How does a small helical protein hold a surface that mixes greasy side chains with acidic ones and exposed backbone? That is the problem posed by this site on an EthD domain-containing protein, where a helix, a strand and the loop between them offer both oily patches and polar groups that would otherwise face water.

Target sequence: MTESQPKREALLALTNPVEGKDAEFKEWYWGTHIPEILALPGFVAARRYRAADSAPDGPHRYTTIYEVEGSATEALDRLFTAGLGMSDTLDLTTLVMIPLVAEG

Starting binder, 80 residues: NLLKKKNSKYQSQALWQSLFREIVIEVLELLEETGGDVDEEEVVELVRELMEEYGMGDVMINFMIFIVRFLIKVYRKKHQ

The two are predicted to dock like this:
Amino acid sequence: MTESQPKREALLALTNPVEGKDAEFKEWYWGTHIPEILALPGFVAARRYRAADSAPDGPHRYTTIYEVEGSATEALDRLFTAGLGMSDTLDLTTLVMIPLVAEG
Amino acid sequence: NLLKKKNSKYQSQALWQSLFREIVIEVLELLEETGGDVDEEEVVELVRELMEEYGMGDVMINFMIFIVRFLIKVYRKKHQ
């Protein structure tokens, strides 16, 4: 008997553009960075969110939830070692990346 | 002093996030203070040693080093 677990995990990325660089950040992040991440092994999809106008003072303007096949921790390690380009339009002082496992 | 930072999985993950942010801020401040006149390899080694003291693994250390080199490169390009 083969035990099969639903192994769809996630990587949560909370991001802000550098002040004054929202347009450039979006162009790079959505046009280049997310597609490069989705080409890495284990990254299946990305869902992009912007903070709702009803929550204007939240700590992050943009959230991306990556759907991951297999281990999100291992996927994050691959992301860190992939040598993907970085942009000076991303505010690195507020960046948060959290691997998530299924709770069910 | 909040010495509730015990070696637990949650505390280690929170420590990583905090350490990453702190290193970014410190490197940016150093670049501003020196006008980018830093020895890149010396900065990288200080960051590596700090992260090793905190028990960070090689993947996280190498990623942080990549970020540090990126910060220096961007600063110098903008202030040539």

The structures and binding outcomes here all come from prediction, and none has been measured. The binder meets the target with its first and third helices. Each step edits the working design, the best so far, and residues belong to the binder unless identified as the target's.

## Step 1: Position 20

Problem: Phe20, in the first helix, rests against target Leu95. Determine whether the Phe20 to Lys variant retains, exceeds or falls short of the working design's predicted binding.

Solution: It falls far short and is dropped. No reliable bound arrangement emerges, probably because a charged, flexible chain is a poor substitute for a ring beside leucine.

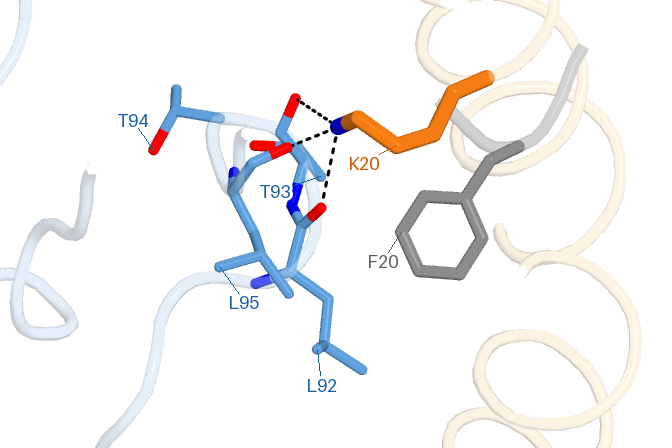
Phe20 to Lys near target Leu92, Thr93 and Leu95, with the old side chain gray, the new one orange and target residues blue. Each close-up shows one of several predicted models, with close polar atoms joined by dashes; the text goes by what most predictions agree on, which may be fewer bonds.

## Step 2: Position 21

Problem: Arg21 lies against target Thr93 and hydrogen-bonds to its backbone. What is the expected affinity change for Arg21 to Tyr?

Solution: A large decrease, so Arg21 stays. The variant cannot be placed with confidence. A stiff ring may not fit where a long, flexible chain does.

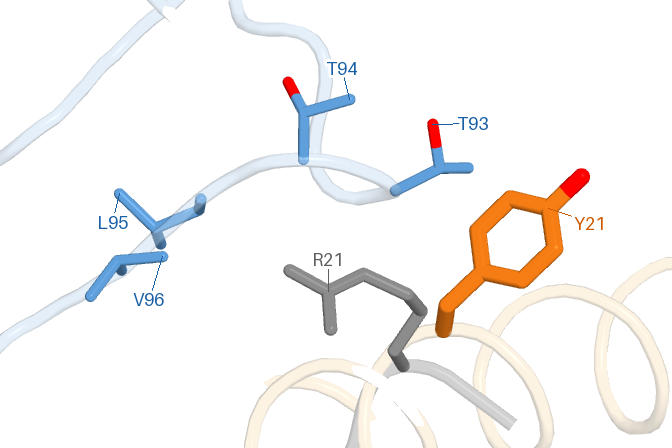
Arg21 to Tyr beside target Thr93, Leu95 and Val96.

## Step 3: Position 63

Problem: Phe63, in the third helix, meets the ring of target Phe80. What does Phe63 to Tyr do to predicted binding?

Solution: It weakens it greatly, leaving no dependable model of the complex. The added hydroxyl may be crowded, or buried without a partner. Phe63 stays.

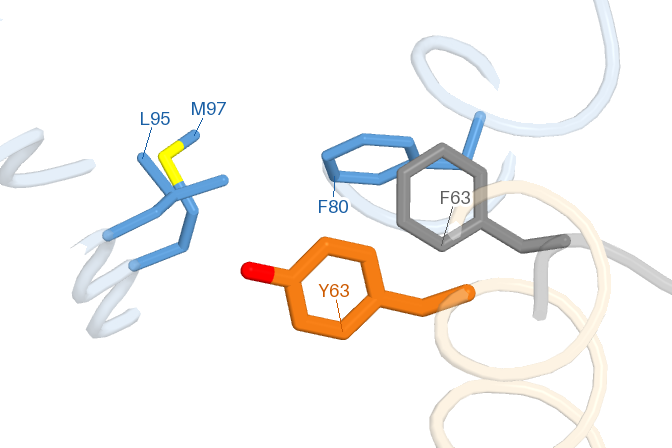
Phe63 to Tyr with target Phe80, Leu95 and Met97.

## Step 4: Position 59

Problem: Val59, in the third helix, touches Asp77, Phe80 and Thr81 on the target's helix. Does Val59 to Ala weaken or strengthen the modelled grip?

Solution: It strengthens it greatly and enters the working design. Ala59 keeps only the Asp77 contact. Elsewhere, Ile67 gains target Met86 and Arg21 eases off target Thr93. Removing a branched side chain plausibly lets the helices settle together.

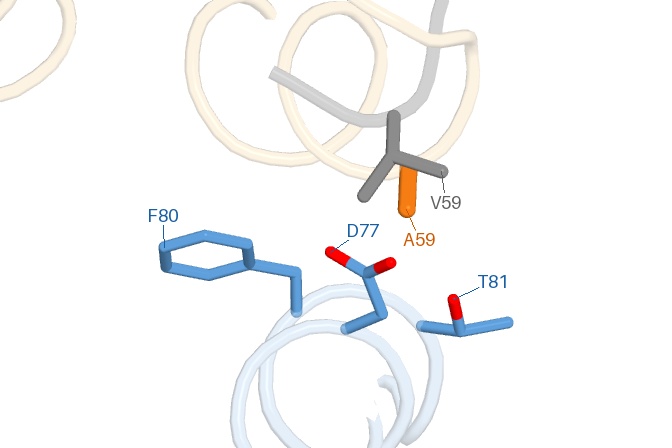
Val59 to Ala facing target Asp77, Phe80 and Thr81.

## Step 5: Positions 70 and 71

Problem: Phe70 spreads across the target loop at Met86, Ser87, Asp88 and Leu92, while Leu71 only grazes that leucine. Is the binder predicted to bind better or worse after Phe70 to Met plus Leu71 to Tyr?

Solution: Far worse, with no trustworthy placement, and both edits are discarded. Losing the broad ring is a plausible cause, but the tyrosine could also be responsible.

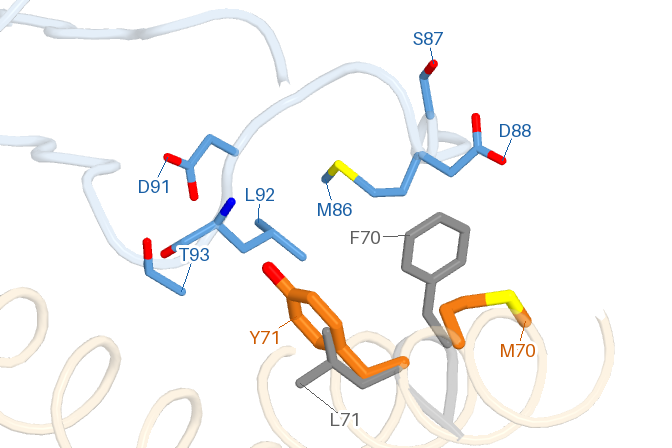
Phe70 to Met and Leu71 to Tyr, laid onto the earlier design's pose near target Met86, Asp88 and Leu92.

## Step 6: Positions 18 and 60

Problem: Ser18 has no lasting target contact, and Met60 leans on target Phe80. Does Ser18 to Leu plus Met60 to Tyr retain, exceed or fall short of the working design's computed binding?

Solution: It falls far short, and neither edit is kept. Leu18 finds no steady partner, while Tyr60 meets target Leu76 and Pro99. Asn62 and Phe66 gain contacts on the target's helix, but Trp16 loses target Phe80, Gln17 its bond to the target Met97 backbone, and Ile67 target Met86. The binder seems to shift, though neither edit can be singled out.

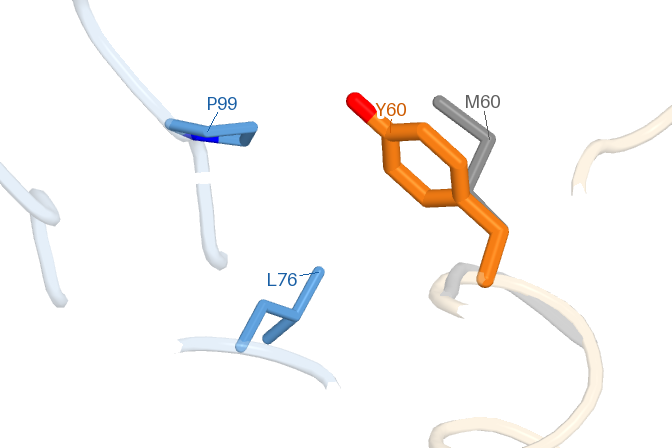
Met60 to Tyr near target Leu76 and Pro99, with the old binder laid onto the new pose.

## Step 7: Position 13

Problem: Gln13, in the first helix, makes no consistent contact with the target. How is affinity expected to change with Gln13 to Glu?

Solution: Hardly at all, and Gln13 stays. The glutamate also remains clear of the target, so its charge presumably faces water.

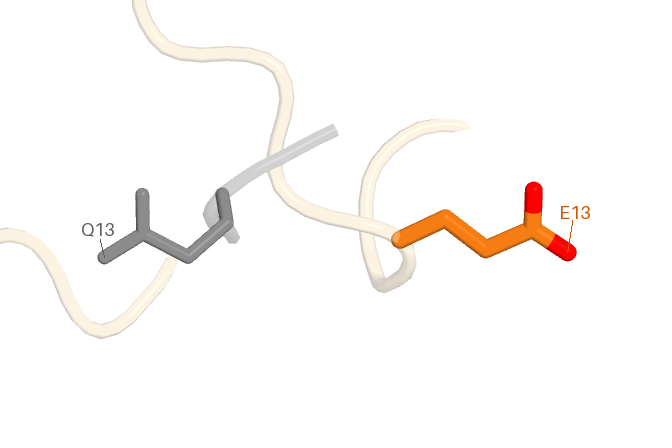
Gln13 to Glu, with the old binder laid onto the new pose and no target residue close enough to draw.

## Step 8: Position 21

Problem: In the working design, Arg21 only brushes target Thr93 and Val96. What does Arg21 to Lys do to modelled binding?

Solution: Nothing notable, so Arg21 remains. Lysine skims Thr93. Unlike tyrosine, it preserves a flexible, positively charged chain, which may be all this position needs.

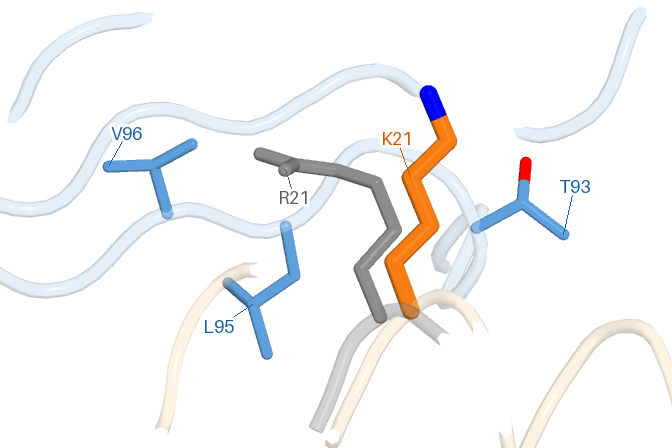
Arg21 to Lys beside target Thr93, Leu95 and Val96.

## Step 9: Position 66

Problem: Phe66, in the third helix, sits against Met86 in the target loop. Does Phe66 to His weaken or strengthen the predicted grip?

Solution: It strengthens it, and His66 is carried forward. The new ring lies against target Gly83 and hydrogen-bonds to the backbone of target Leu84. Target Thr93 also trades its contact with Val24 for one with Arg21. The gain likely comes from pairing exposed backbone with a ring nitrogen, which phenylalanine lacks.

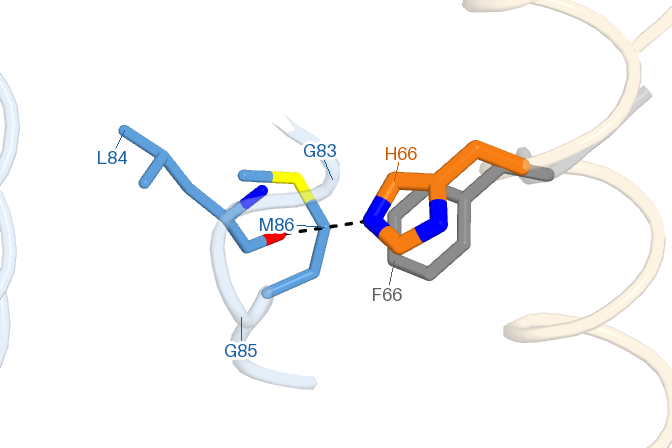
Phe66 to His along target Gly83, Leu84, Gly85 and Met86.

## Step 10: Position 70

Problem: Phe70 still covers target Met86, Ser87, Asp88 and Leu92. Would predicted binding be better or worse after Phe70 to Tyr?

Solution: Worse, so Phe70 stays. Tyrosine keeps Met86, Ser87 and Leu92 and hydrogen-bonds to the Asp88 backbone, but Val74 loses its contact with that aspartate. The new bond apparently fails to repay the disturbed packing.

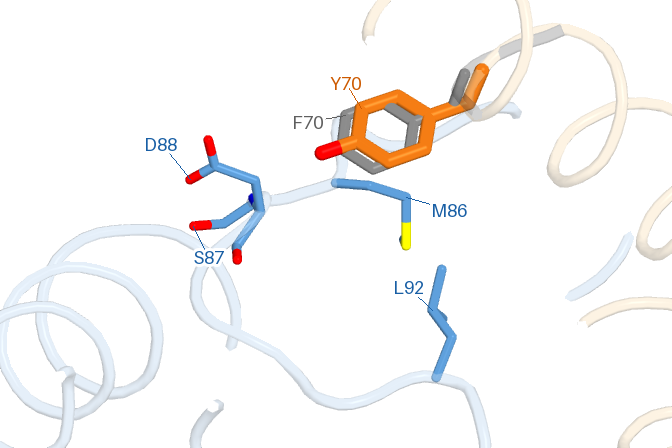
Phe70 to Tyr over target Met86, Ser87, Asp88 and Leu92.

## Step 11: Position 67

Problem: Ile67, in the third helix, touches both Met86 and Leu92 of the target. Determine whether Ile67 to Leu retains, exceeds or falls short of the working design's modelled binding.

Solution: It falls far short and is set aside. Leu67 reaches only Met86, with Leu71 taking up Leu92. Since the two side chains are isomers, the position of the branch probably matters more than greasiness alone.

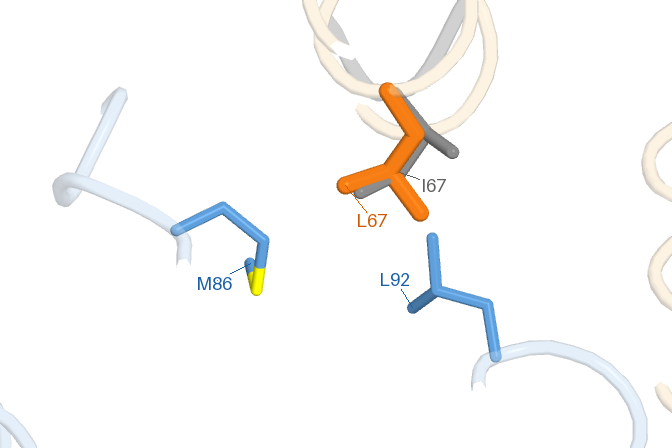
Ile67 to Leu with target Met86 and Leu92.

## Step 12: Position 20

Problem: Phe20 now contacts target Leu92 as well as Leu95. What affinity change is expected for Phe20 to Tyr?

Solution: None to speak of, and Phe20 remains. Tyrosine holds Leu95 and hydrogen-bonds to the Leu92 backbone, while Val24 replaces Arg21 against target Thr93. The ring survives and the hydroxyl finds a partner, which may explain the even trade.

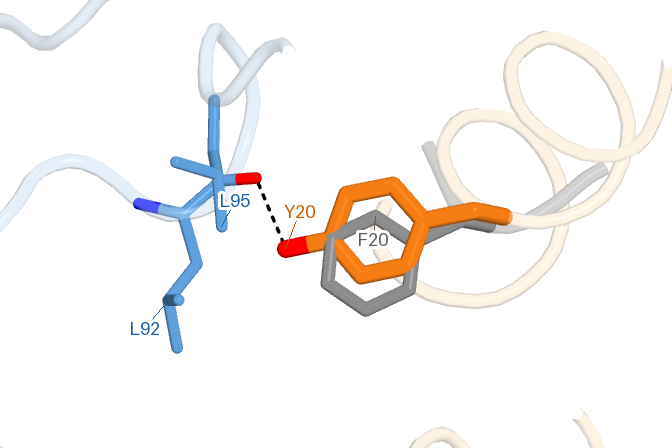
Phe20 to Tyr beside target Leu92 and Leu95.

## Step 13: Position 20

Problem: With Phe20 against the same target leucines, what does Phe20 to Val do to computed binding?

Solution: It weakens it sharply and is rejected. Valine makes no lasting target contact, and Ile67 loses target Met86, although Val24 gains target Thr93. Taken with lysine and tyrosine, this suggests that the position needs an aromatic ring's size and reach.

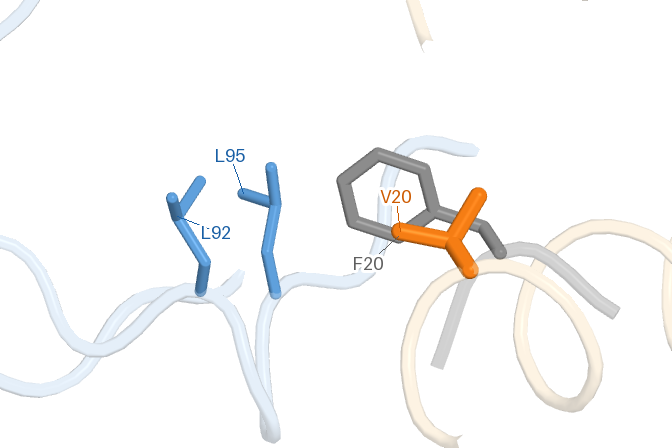
Phe20 to Val beside target Leu92 and Leu95.

## Step 14: Positions 70 and 71

Problem: Phe70 spans the target loop at Met86, Ser87, Asp88 and Leu92, and Leu71 just reaches Leu92. Does Phe70 to Leu plus Leu71 to Glu weaken or strengthen the predicted grip?

Solution: It weakens it severely, giving no credible complex, so both edits go. Leucine offers less surface, and glutamate adds negative charge near a loop bearing aspartates. Either could be at fault.

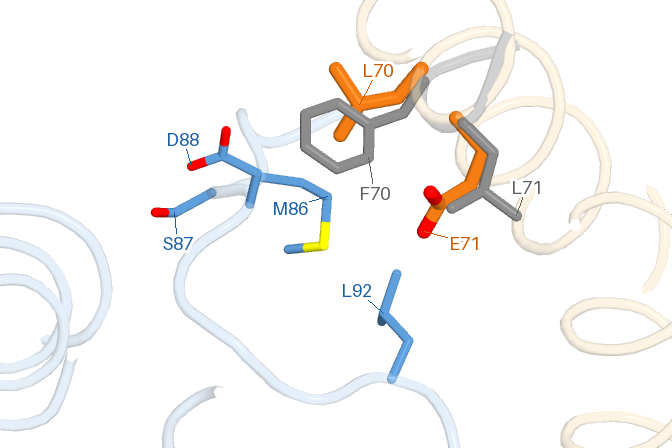
Phe70 to Leu and Leu71 to Glu, laid onto the earlier design's pose near target Met86, Ser87, Asp88 and Leu92.

## Step 15: Position 59

Problem: Ala59 now touches target Asp77 and Phe80. With His66 in place, is the binder expected to bind better or worse after Ala59 to Val?

Solution: Worse, so Ala59 stays. Valine touches the same residues, and Ile25 gains target Thr93. The contacts do not explain the loss, but it agrees with step 4 in suggesting that room here is tight.

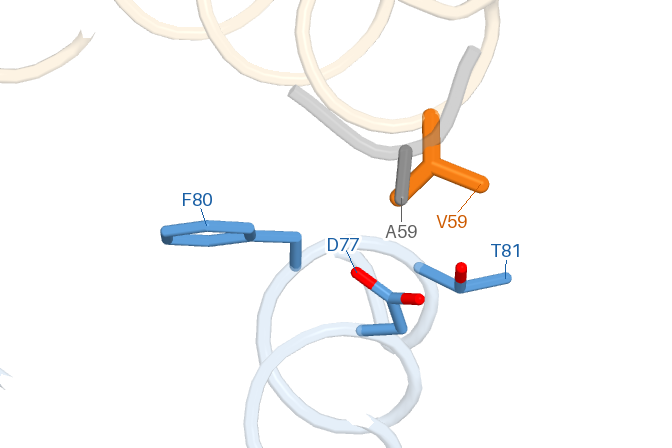
Ala59 to Val facing target Asp77, Phe80 and Thr81.

## Step 16: Position 17

Problem: Gln17, in the first helix, lies on the target strand at Val96 and hydrogen-bonds to the Met97 backbone. Does Gln17 to Arg retain, exceed or fall short of the working design's predicted binding?

Solution: It falls short and is not adopted. Arginine keeps neither contact, perhaps because its long, charged chain prefers water to this nonpolar stretch.

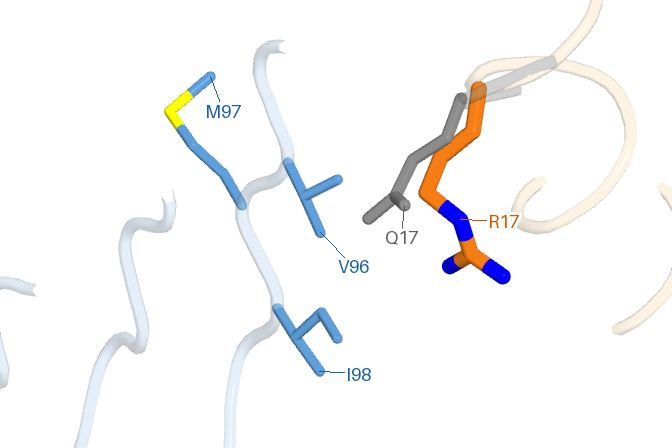
Gln17 to Arg near target Val96, Met97 and Ile98.

## Step 17: Positions 59 and 60

Problem: Ala59 contacts target Asp77 and Phe80, and Met60 shares that ring. What is the expected affinity change for Ala59 to Ser plus Met60 to Tyr?

Solution: An increase, and both edits join the working design. Ser59 touches and hydrogen-bonds to Asp77, and Tyr60 rests on Phe80, though Gln17 loses its backbone bond. A small hydroxyl side chain suits an aspartate, and aromatic rings pair well, but the credit cannot be divided. Tyr60 also appears in step 6, so its effect may depend on the accompanying edits.

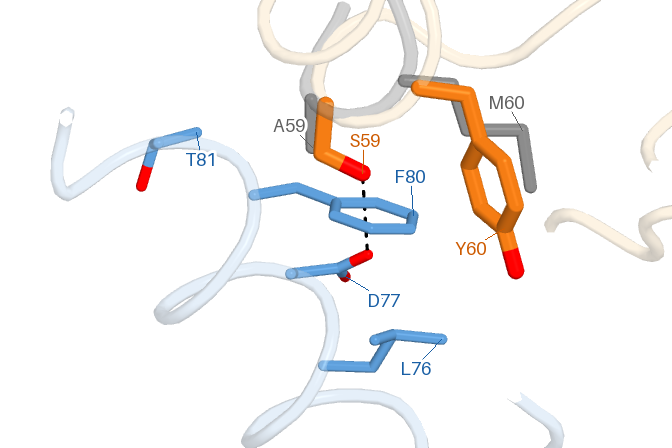
Ala59 to Ser and Met60 to Tyr with target Leu76, Asp77, Phe80 and Thr81.

## Step 18: Position 17

Problem: Gln17 now simply rests on target Val96. What does Gln17 to Ile do to predicted binding?

Solution: Binding holds about steady, and Gln17 remains. Isoleucine meets target Val96 and Ile98, and Val24 gains target Thr93, but the salt bridge from Lys78 to target Asp88 disappears. These changes may cancel.

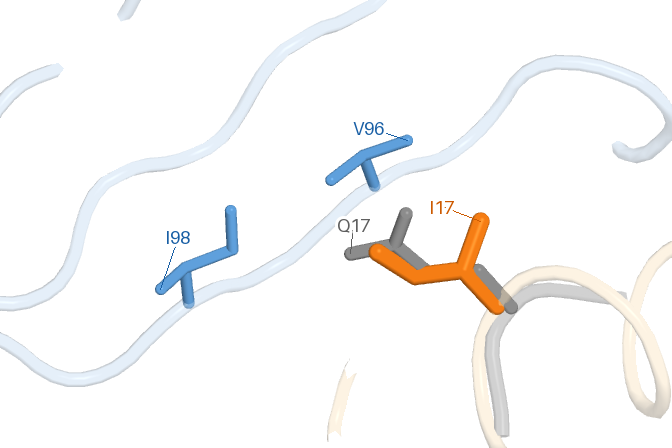
Gln17 to Ile against target Val96 and Ile98.

## What this target wants

The best design comes from step 17 and carries Ser59, Tyr60 and His66. It is predicted to bind far better than the start, with a confidently modelled interface.

Final sequence: NLLKKKNSKYQSQALWQSLFREIVIEVLELLEETGGDVDEEEVVELVRELMEEYGMGDSYINFMIHIVRFLIKVYRKKHQ

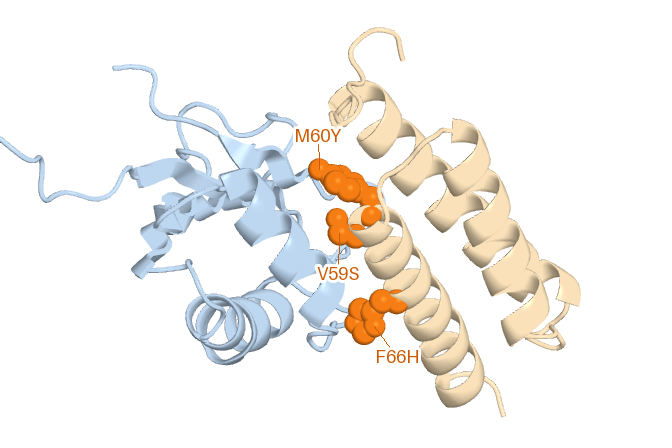
The final complex, with the target pale blue, the binder pale orange and side chains that differ from the start as orange spheres.

The predictions favor a nonpolar core of well-matched shapes. Trp16, Tyr60 and Phe63 gather around target Phe80. Position 20 needs an aromatic ring, Phe or Tyr, by target Leu92 and Leu95, while Ile67 and Phe70 cover target Met86 and Leu92.

Around that core, they favor a small residue at 59 facing target Asp77, and histidine at 66 bonding to the loop backbone. Position 17 accepts Gln or Ile against target Val96, and position 21 accepts Arg or Lys. Asn62 bonds to the target Phe80 backbone and Lys78 pairs with target Asp88, though neither is tested by an edit.

The modelled results argue against Val at 59, Lys or Val at 20, Arg at 17, Leu at 67, Tyr at 21, 63 or 70, and replacing Phe70 and Leu71 together. A new hydrogen bond seems to help only when the surrounding fit survives.